The target is the bacterial large ribosomal subunit protein uL23: MHVFQVLKRPIITEKSTLLQEQNKYVFEILPRANKTQVREAVERAFDVNVTNVNIVMNAGENRRLRNGRWLRTSATKKAIVTVASGQTIQLFEGA

The starting binder is a nanobody: QVQLQESGGGLVQPGGSLRLSCAASGTISGFYIMGWYRQAPGKERELVASISYKGNAEYAESVEGRFTISRDNVKNTLYLQMNSLKPEDTAMYYCRDFFTDSWGQGTQVTVSS

Structure prediction before any mutation:
């Protein structure tokens, strides 16, 4: 439907923040999204040129809670998007 | 964290116009992509229009040319100008911030025959 729907949210972690130093940005994406859709969405949303898109699937995992119970996390689909040299995406600025 | 409040809905005749507003407040990490959705009775909620922080807009095919999405980044307000309204545009309209997955409570738009 809309090009922007494929981008669910940016992934902001210590690891993904280090990737930003290499012009790489991580987004959670819809399960049915492909590389072409992700490239178009990022380019239009942020006015940048995308040089590469890597799709990563993370299966759900079991995690032990403080109360001793197990929690199964949901599977996620992520994209690692590489932006052209000299361009950046600023994911931490508010309005 | 983000609170969204829609306004501007109402009853209008076919061919009429309405302007919806969505005021955003609260602590946020970014309003990079926002949008308007609608849900008619008995139907699934659908995306009507979306806009990036930089003003790049996308529209559902059914409303392109008739609706215009815009935003005021100073006031943190999202707008939807709806022209040439049709009975099929009747729905509850919702404002959404994509990255926080935050929704407003909705504003009713009714286009009566």
């Amino acid at each position: 439907m809309h090009v922007f729907q494929v981008l669910k949210r940016p992934i902001i972690t210590e690891k993904s923040t280090l990737l930003q130093e290499q012009n790489k940005y991580v987004f959670e994406i819809l399960p049915r999204a492909n590389k072409t859709q992700v490239r178009e969405a990022v380019e239009r949303a942020f006015d940048v040129n995308v040089t590469n898109v890597n799709i990563v699937m993370n299966a759900g995992e079991n995690r032990r809670l403080r109360n001793g119970r197990w929690l199964r996390t949901s599977a996620t689909k992520k994209a690692i998007v590489t932006v052209a040299s000299g361009q950046t995406i600023q994911l931490f600025e508010g309005a | 964290q983000v609170q969204l409040q829609e306004s501007g809905g109402g009853l209008v005749q076919p061919g009429g116009s309405l302007r919806l507003s969505c005021a955003a407040s609260g602590t946020i990490s970014g309003f990079y992509i926002m949008g308007w959705y609608r849900q008619a009775p008995g139907k699934e909620r659908e995306l009507v229009a979306s806009i990036s922080y930089k003003g790049n807009a996308e529209y559902a095919e059914s409303v392109e040319g008739r609706f215009t999405i815009s935003r005021d980044n100073v006031k943190n307000t999202l707008y939807l100008q709806m022209n040439s309204l049709k009975p099929e545009d009747t729905a509850m309209y919702y404002c959404r911030d994509f990255f926080t997955d935050s929704w407003g409570q909705g504003t009713q738009v009714t286009v009566s025959s």

The site on the target combines helix residues F4, Q5, R44, A45 and F46, strand residues K8, R9, P10 and F27, and loop residues H2, L7, D47 and Q90 to E93. Numbering runs sequentially along each chain, without an antibody scheme. All structures and binding changes here are computed predictions, not measurements. Each trial alters the working design, the best so far.

What does Y32D do in the binder's CDR1? It is predicted to improve binding, and is kept. The starting nanobody has no reliable placement on the target, and D32 makes no consistent contact, so contacts cannot explain the gain.

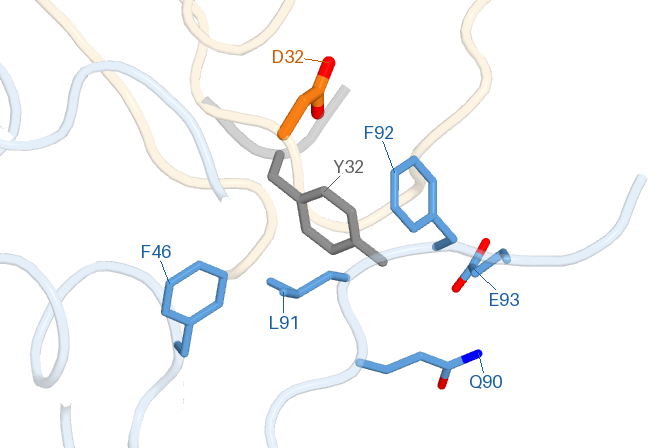
Y32D near target F46 and Q90 to E93, with the old side chain gray, the new one orange and target residues blue. Throughout, dashed lines are the polar contacts of just the one model drawn; a bond that most other predictions lack is treated as absent in the text.

How do S29G in CDR1 and E58D in CDR2 fare together? The calculation favors them, and both stay. Position 29 only grazes the target either way. The shorter acid at 58 trades packing on target F4 and a salt bridge with R44 for hydrogen bonds to H2 and the V3 backbone. Binder I33 also gains packing on target A45, while binder F31 leaves target Q90.

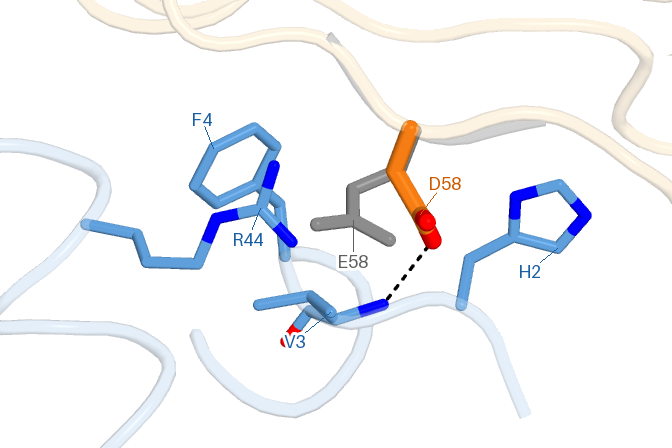
E58D with target H2, V3, F4 and R44.

What about S50D and A57G, both in CDR2? They are strongly disfavored by the calculation, leaving no dependable pose. Binder S50 had brushed target F4, and the A57 backbone had hydrogen-bonded to target R44. A charge beside an aromatic ring, or a looser backbone, could be responsible.

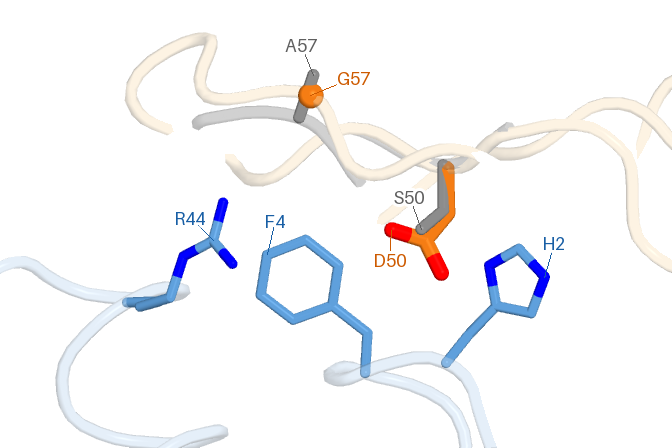
S50D and A57G laid onto the earlier pose, with target H2, F4 and R44.

What happens with G30R in CDR1? The modelled interaction gets much weaker. Glycine skimmed target F92, and arginine merely skims Q90, so in this setting the long side chain seems to find no useful partner.

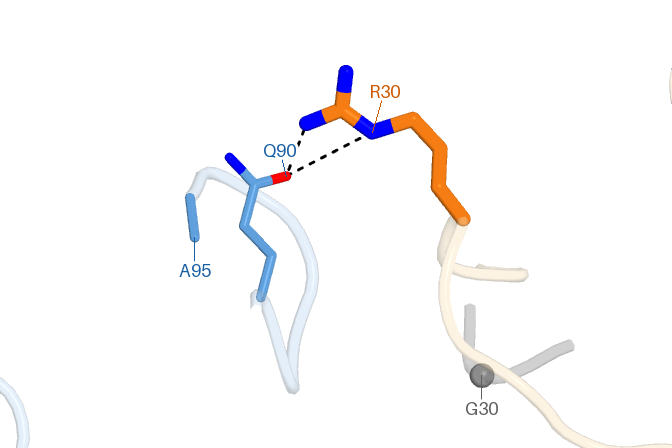
G30R near target Q90 and A95, with the old binder laid onto the new pose.

How does CDR2 respond to D58S with Y59F? The pair is computed to be highly unfavorable, and the pose becomes uncertain. Binder D58 had hydrogen-bonded to target H2 and V3, while Y59 only brushed H2. Losing the carboxylate is a plausible cause, though the substitutions are not separated.

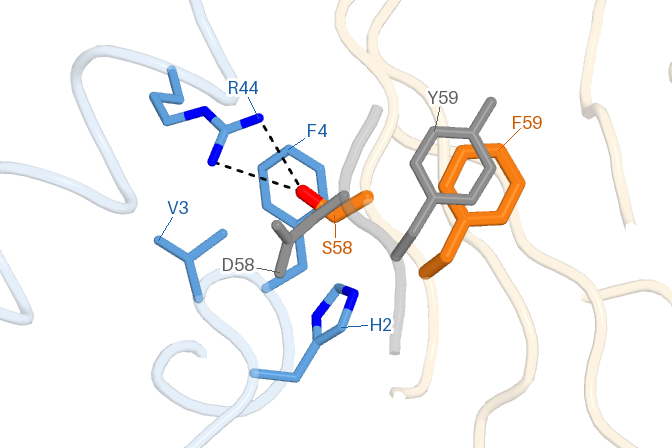
D58S and Y59F with target H2, V3, F4 and R44.

What follows from Y53R in CDR2 and T100S in CDR3? They are predicted to improve binding and join the working design. Neither old residue had a stable contact. Binder R53 now just reaches target Q90 and S100 still has no steady partner, which explains little.

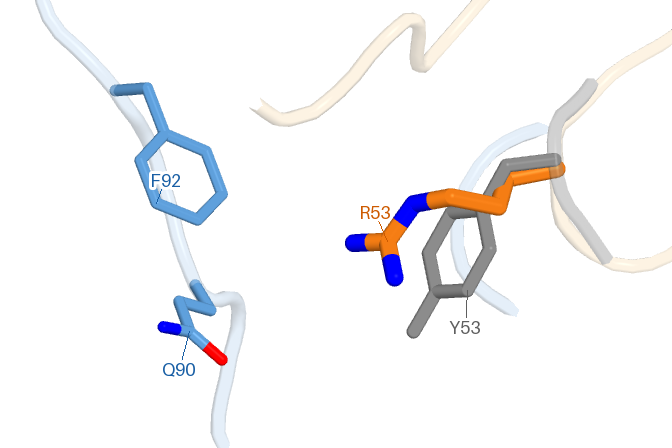
Y53R near target Q90 and F92.

And D32K in CDR1 with I51L in CDR2? The calculation heavily disfavors them and settles on no pose. Binder D32 had by now come to rest against target F46, while I51 lightly touched F4. Either the reversed charge or the altered branching might disturb the fit.

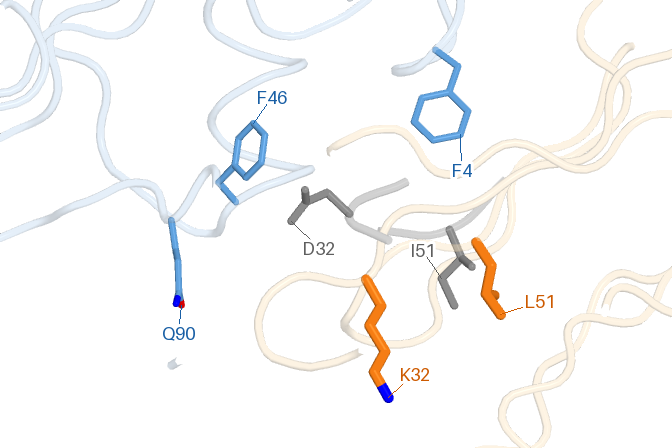
D32K and I51L with target F4, F46 and Q90.

What does D58G do alone? The modelled interaction gets weaker. Aspartate packed on target V3 and hydrogen-bonded to its backbone, whereas glycine only grazes H2. Binder F99 also loses its packing on target K8. The aspartate probably helps anchor CDR2 at the target's N-terminus.

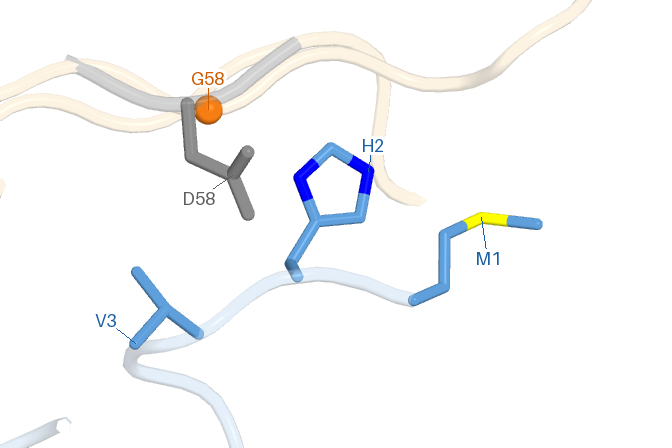
D58G with target M1, H2 and V3.

How do I28L and I33V play out in CDR1? They are predicted to impair binding severely, with no trustworthy pose remaining. Binder I28 was only glancing off target E93, but I33 packed against F4 and A45. Valine may underfill that hydrophobic space, although leucine could share the blame.

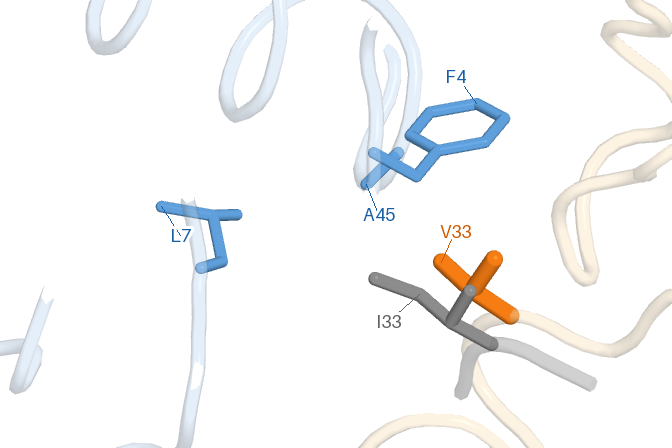
I33V with target F4, L7 and A45.

What comes of I28Y in CDR1 with Y59S in CDR2? Predicted binding is essentially unchanged, so the working design stands. Tyrosine turns a light touch on target E93 into packing along F92, E93 and G94, while position 59 still brushes H2. More contact need not bring a better prediction.

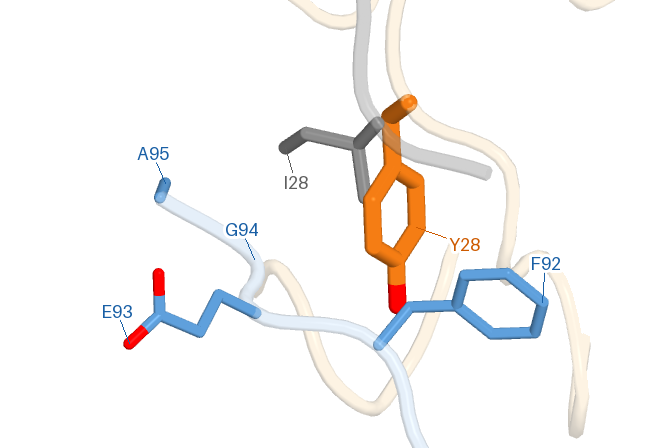
I28Y with target F92, E93, G94 and A95.

What if I33W in CDR1 accompanies N56W in CDR2? This is computed to be very unfavorable, and no clear pose emerges. Binder I33 had fitted against target F4 and A45, and N56 had hydrogen-bonded to D47 and the R44 backbone. The bulky rings may crowd the first spot or forfeit the polar bonds at the second.

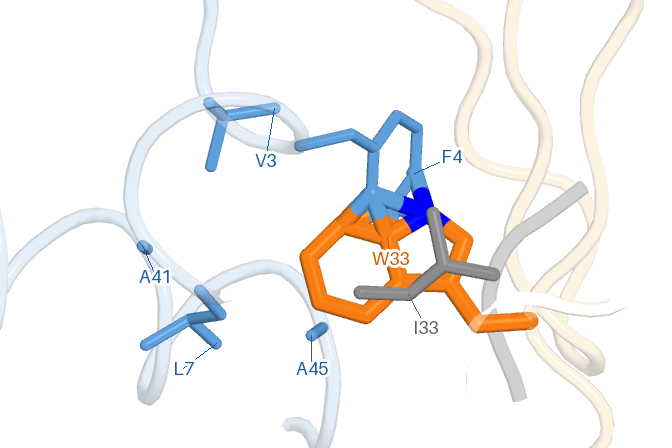
I33W with target V3, F4, L7, A41 and A45.

Where does D58T lead? The modelled interaction gets far weaker. Threonine hydrogen-bonds to target H2 but gives up aspartate's packing and backbone bond at V3. A hydroxyl seems a poor stand-in for the carboxylate, though the contacts do not show why it fares worse than glycine.

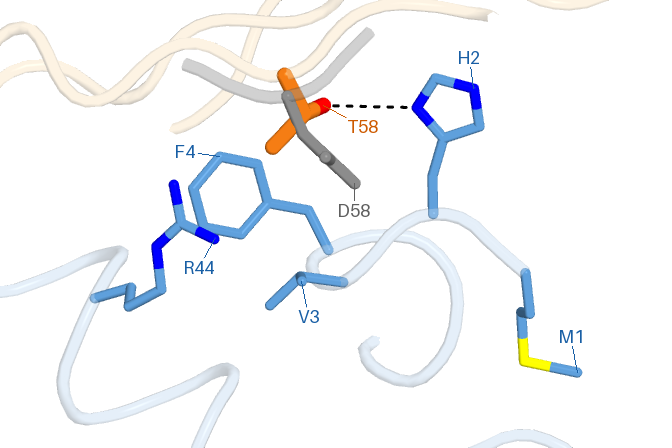
D58T with target M1, H2, V3, F4 and R44.

What happens when G30R is paired with D32W in CDR1? The calculation favors the pair, and both are carried forward. Where glycine skimmed target F92, R30 lies along Q90 to E93 and hydrogen-bonds to Q90. W32 extends aspartate's packing on target F46 to A45, Q90 and L91, and bonds to the Q90 backbone. Binder S52 gains a bond to the target's R44 backbone, while binder F99 leaves target L7 and K8. Since G30R alone was disfavored earlier, tryptophan may help seat the loop so that arginine finds partners.

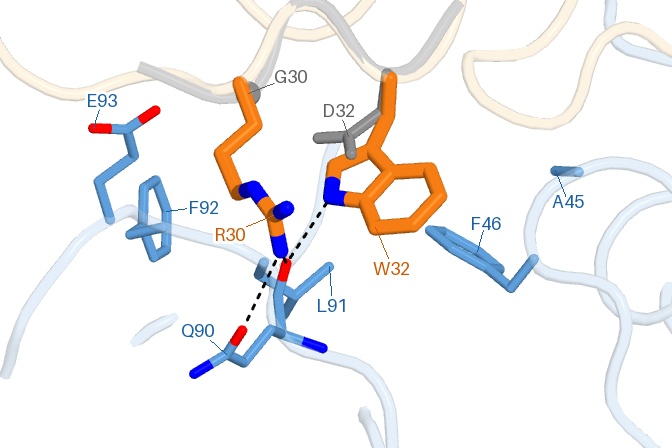
D32W and G30R with target A45, F46 and Q90 to E93.

How about S50P and A57T in CDR2? The modelled interaction gets stronger, and both are retained. Proline packs on target H2 and F4, which serine only brushed, plausibly because its nonpolar ring suits their flat faces. Position 57 loses its backbone bond to target R44. Binder S52, N56 and D58 also lose bonds to the target backbone, but N56 gains F4 packing and a new R44 bond, and D58 bonds to H2.

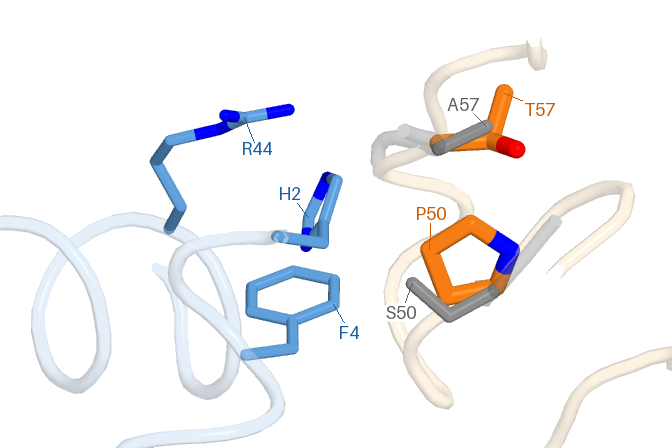
S50P and A57T with target H2, F4 and R44.

What is the effect of S52G in CDR2 with F98N in CDR3? They are predicted to impair binding greatly, and the placement becomes unreliable. Binder S52 had packed on target F4 and A45 and bonded to the A45 backbone, while F98 covered F4 and Q5. Both substitutions probably strip packing from target F4.

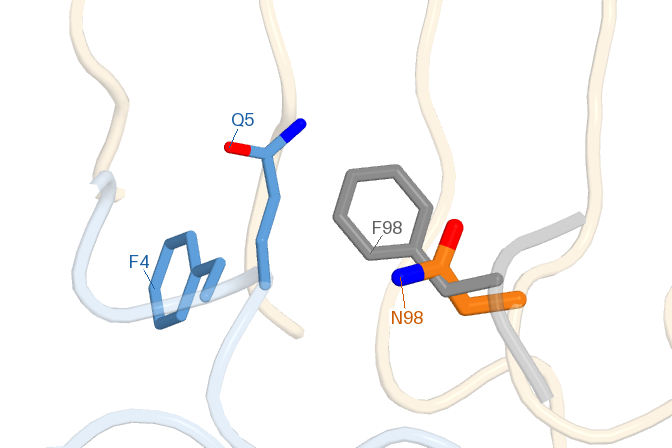
F98N with target F4 and Q5.

What do R30N in CDR1 and D58E in CDR2 bring? The calculation strongly disfavors them. Asparagine hydrogen-bonds to the target's loop backbone but lacks the salt bridge that arginine has by now formed with E93. Binder I28 loses its backbone bond there too. Glutamate keeps aspartate's H2 bond and R44 salt bridge, but binder N56 shifts off target F4. Either substitution could account for the drop.

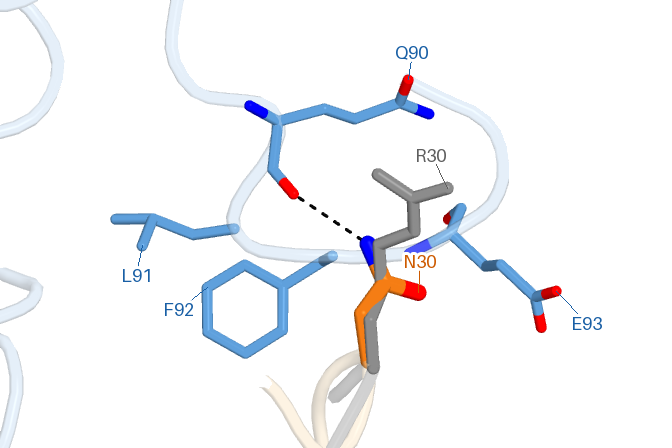
R30N with target Q90, L91, F92 and E93.

What does F99Y do in CDR3? It is computed to be sharply unfavorable, leaving the pose unresolved. Phenylalanine packed against target R9, P10 and F46. Tyrosine adds only a hydroxyl, suggesting that this spot lacks either room or a partner for it.

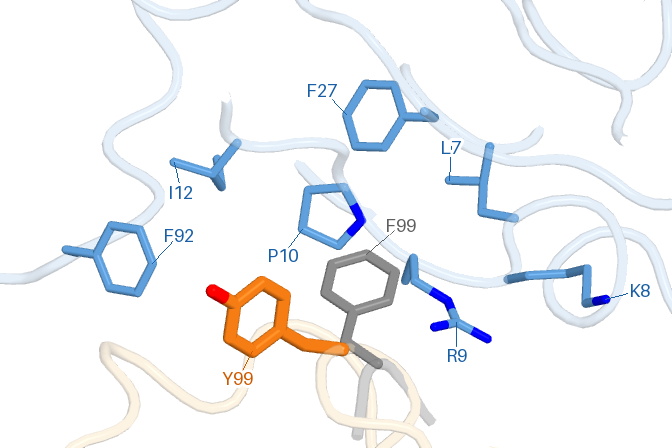
F99Y with target L7 to P10, I12, F27 and F92.

And W32M in CDR1 with P50L in CDR2? The modelled interaction weakens greatly. Methionine still touches target F46 but loses tryptophan's hold on Q90 and L91, and leucine keeps F4 but loses H2. The binder's D58 salt bridge to target R44 and F98 packing on target F4 also go. The flexible replacements may fit less snugly than the rings.

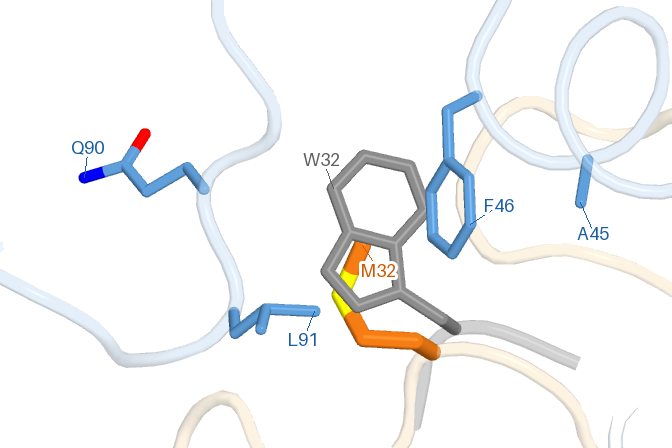
W32M with target A45, F46, Q90 and L91.

The best design carries S29G, G30R, Y32W, S50P, Y53R, A57T, E58D and T100S. It has a confidently modelled interface and is predicted to bind far better than the start: QVQLQESGGGLVQPGGSLRLSCAASGTIGRFWIMGWYRQAPGKERELVAPISRKGNTDYAESVEGRFTISRDNVKNTLYLQMNSLKPEDTAMYYCRDFFSDSWGQGTQVTVSS

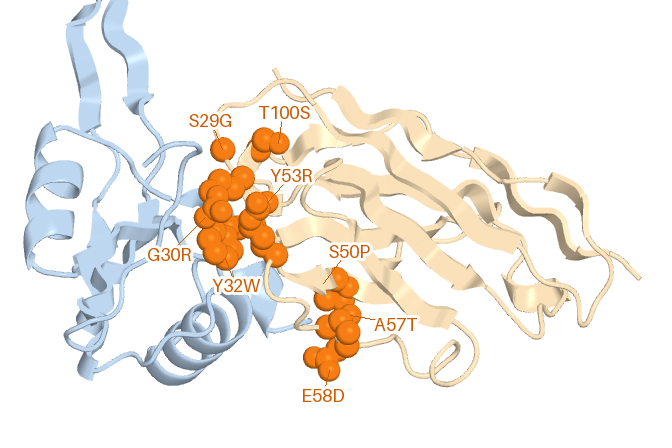
The final complex, target pale blue and binder pale orange, with side chains that differ from the start as orange spheres.

For this target, the predictions favor nonpolar cover over F4, A45 and F46, edged with polar bonds. Binder I33, P50 and F98 surround target F4, helped by a small hydrogen-bonding serine at 52. Binder W32 spans target F46 and L91, and F99 sets a plain aromatic ring against R9, P10 and F46. At one edge, binder R30, in the company of W32, engages target Q90 and E93. At the other, binder N56 and the short acid D58 hold target R44, with D58 also bonding to H2.

The clearest things to avoid are tyrosine at binder position 99, glycine or threonine at 58, and arginine at 30 while 32 is aspartate. Paired substitutions also caution, less directly, against resizing I33, placing a charge at 50, or giving up the aromatic rings at 32 and 98.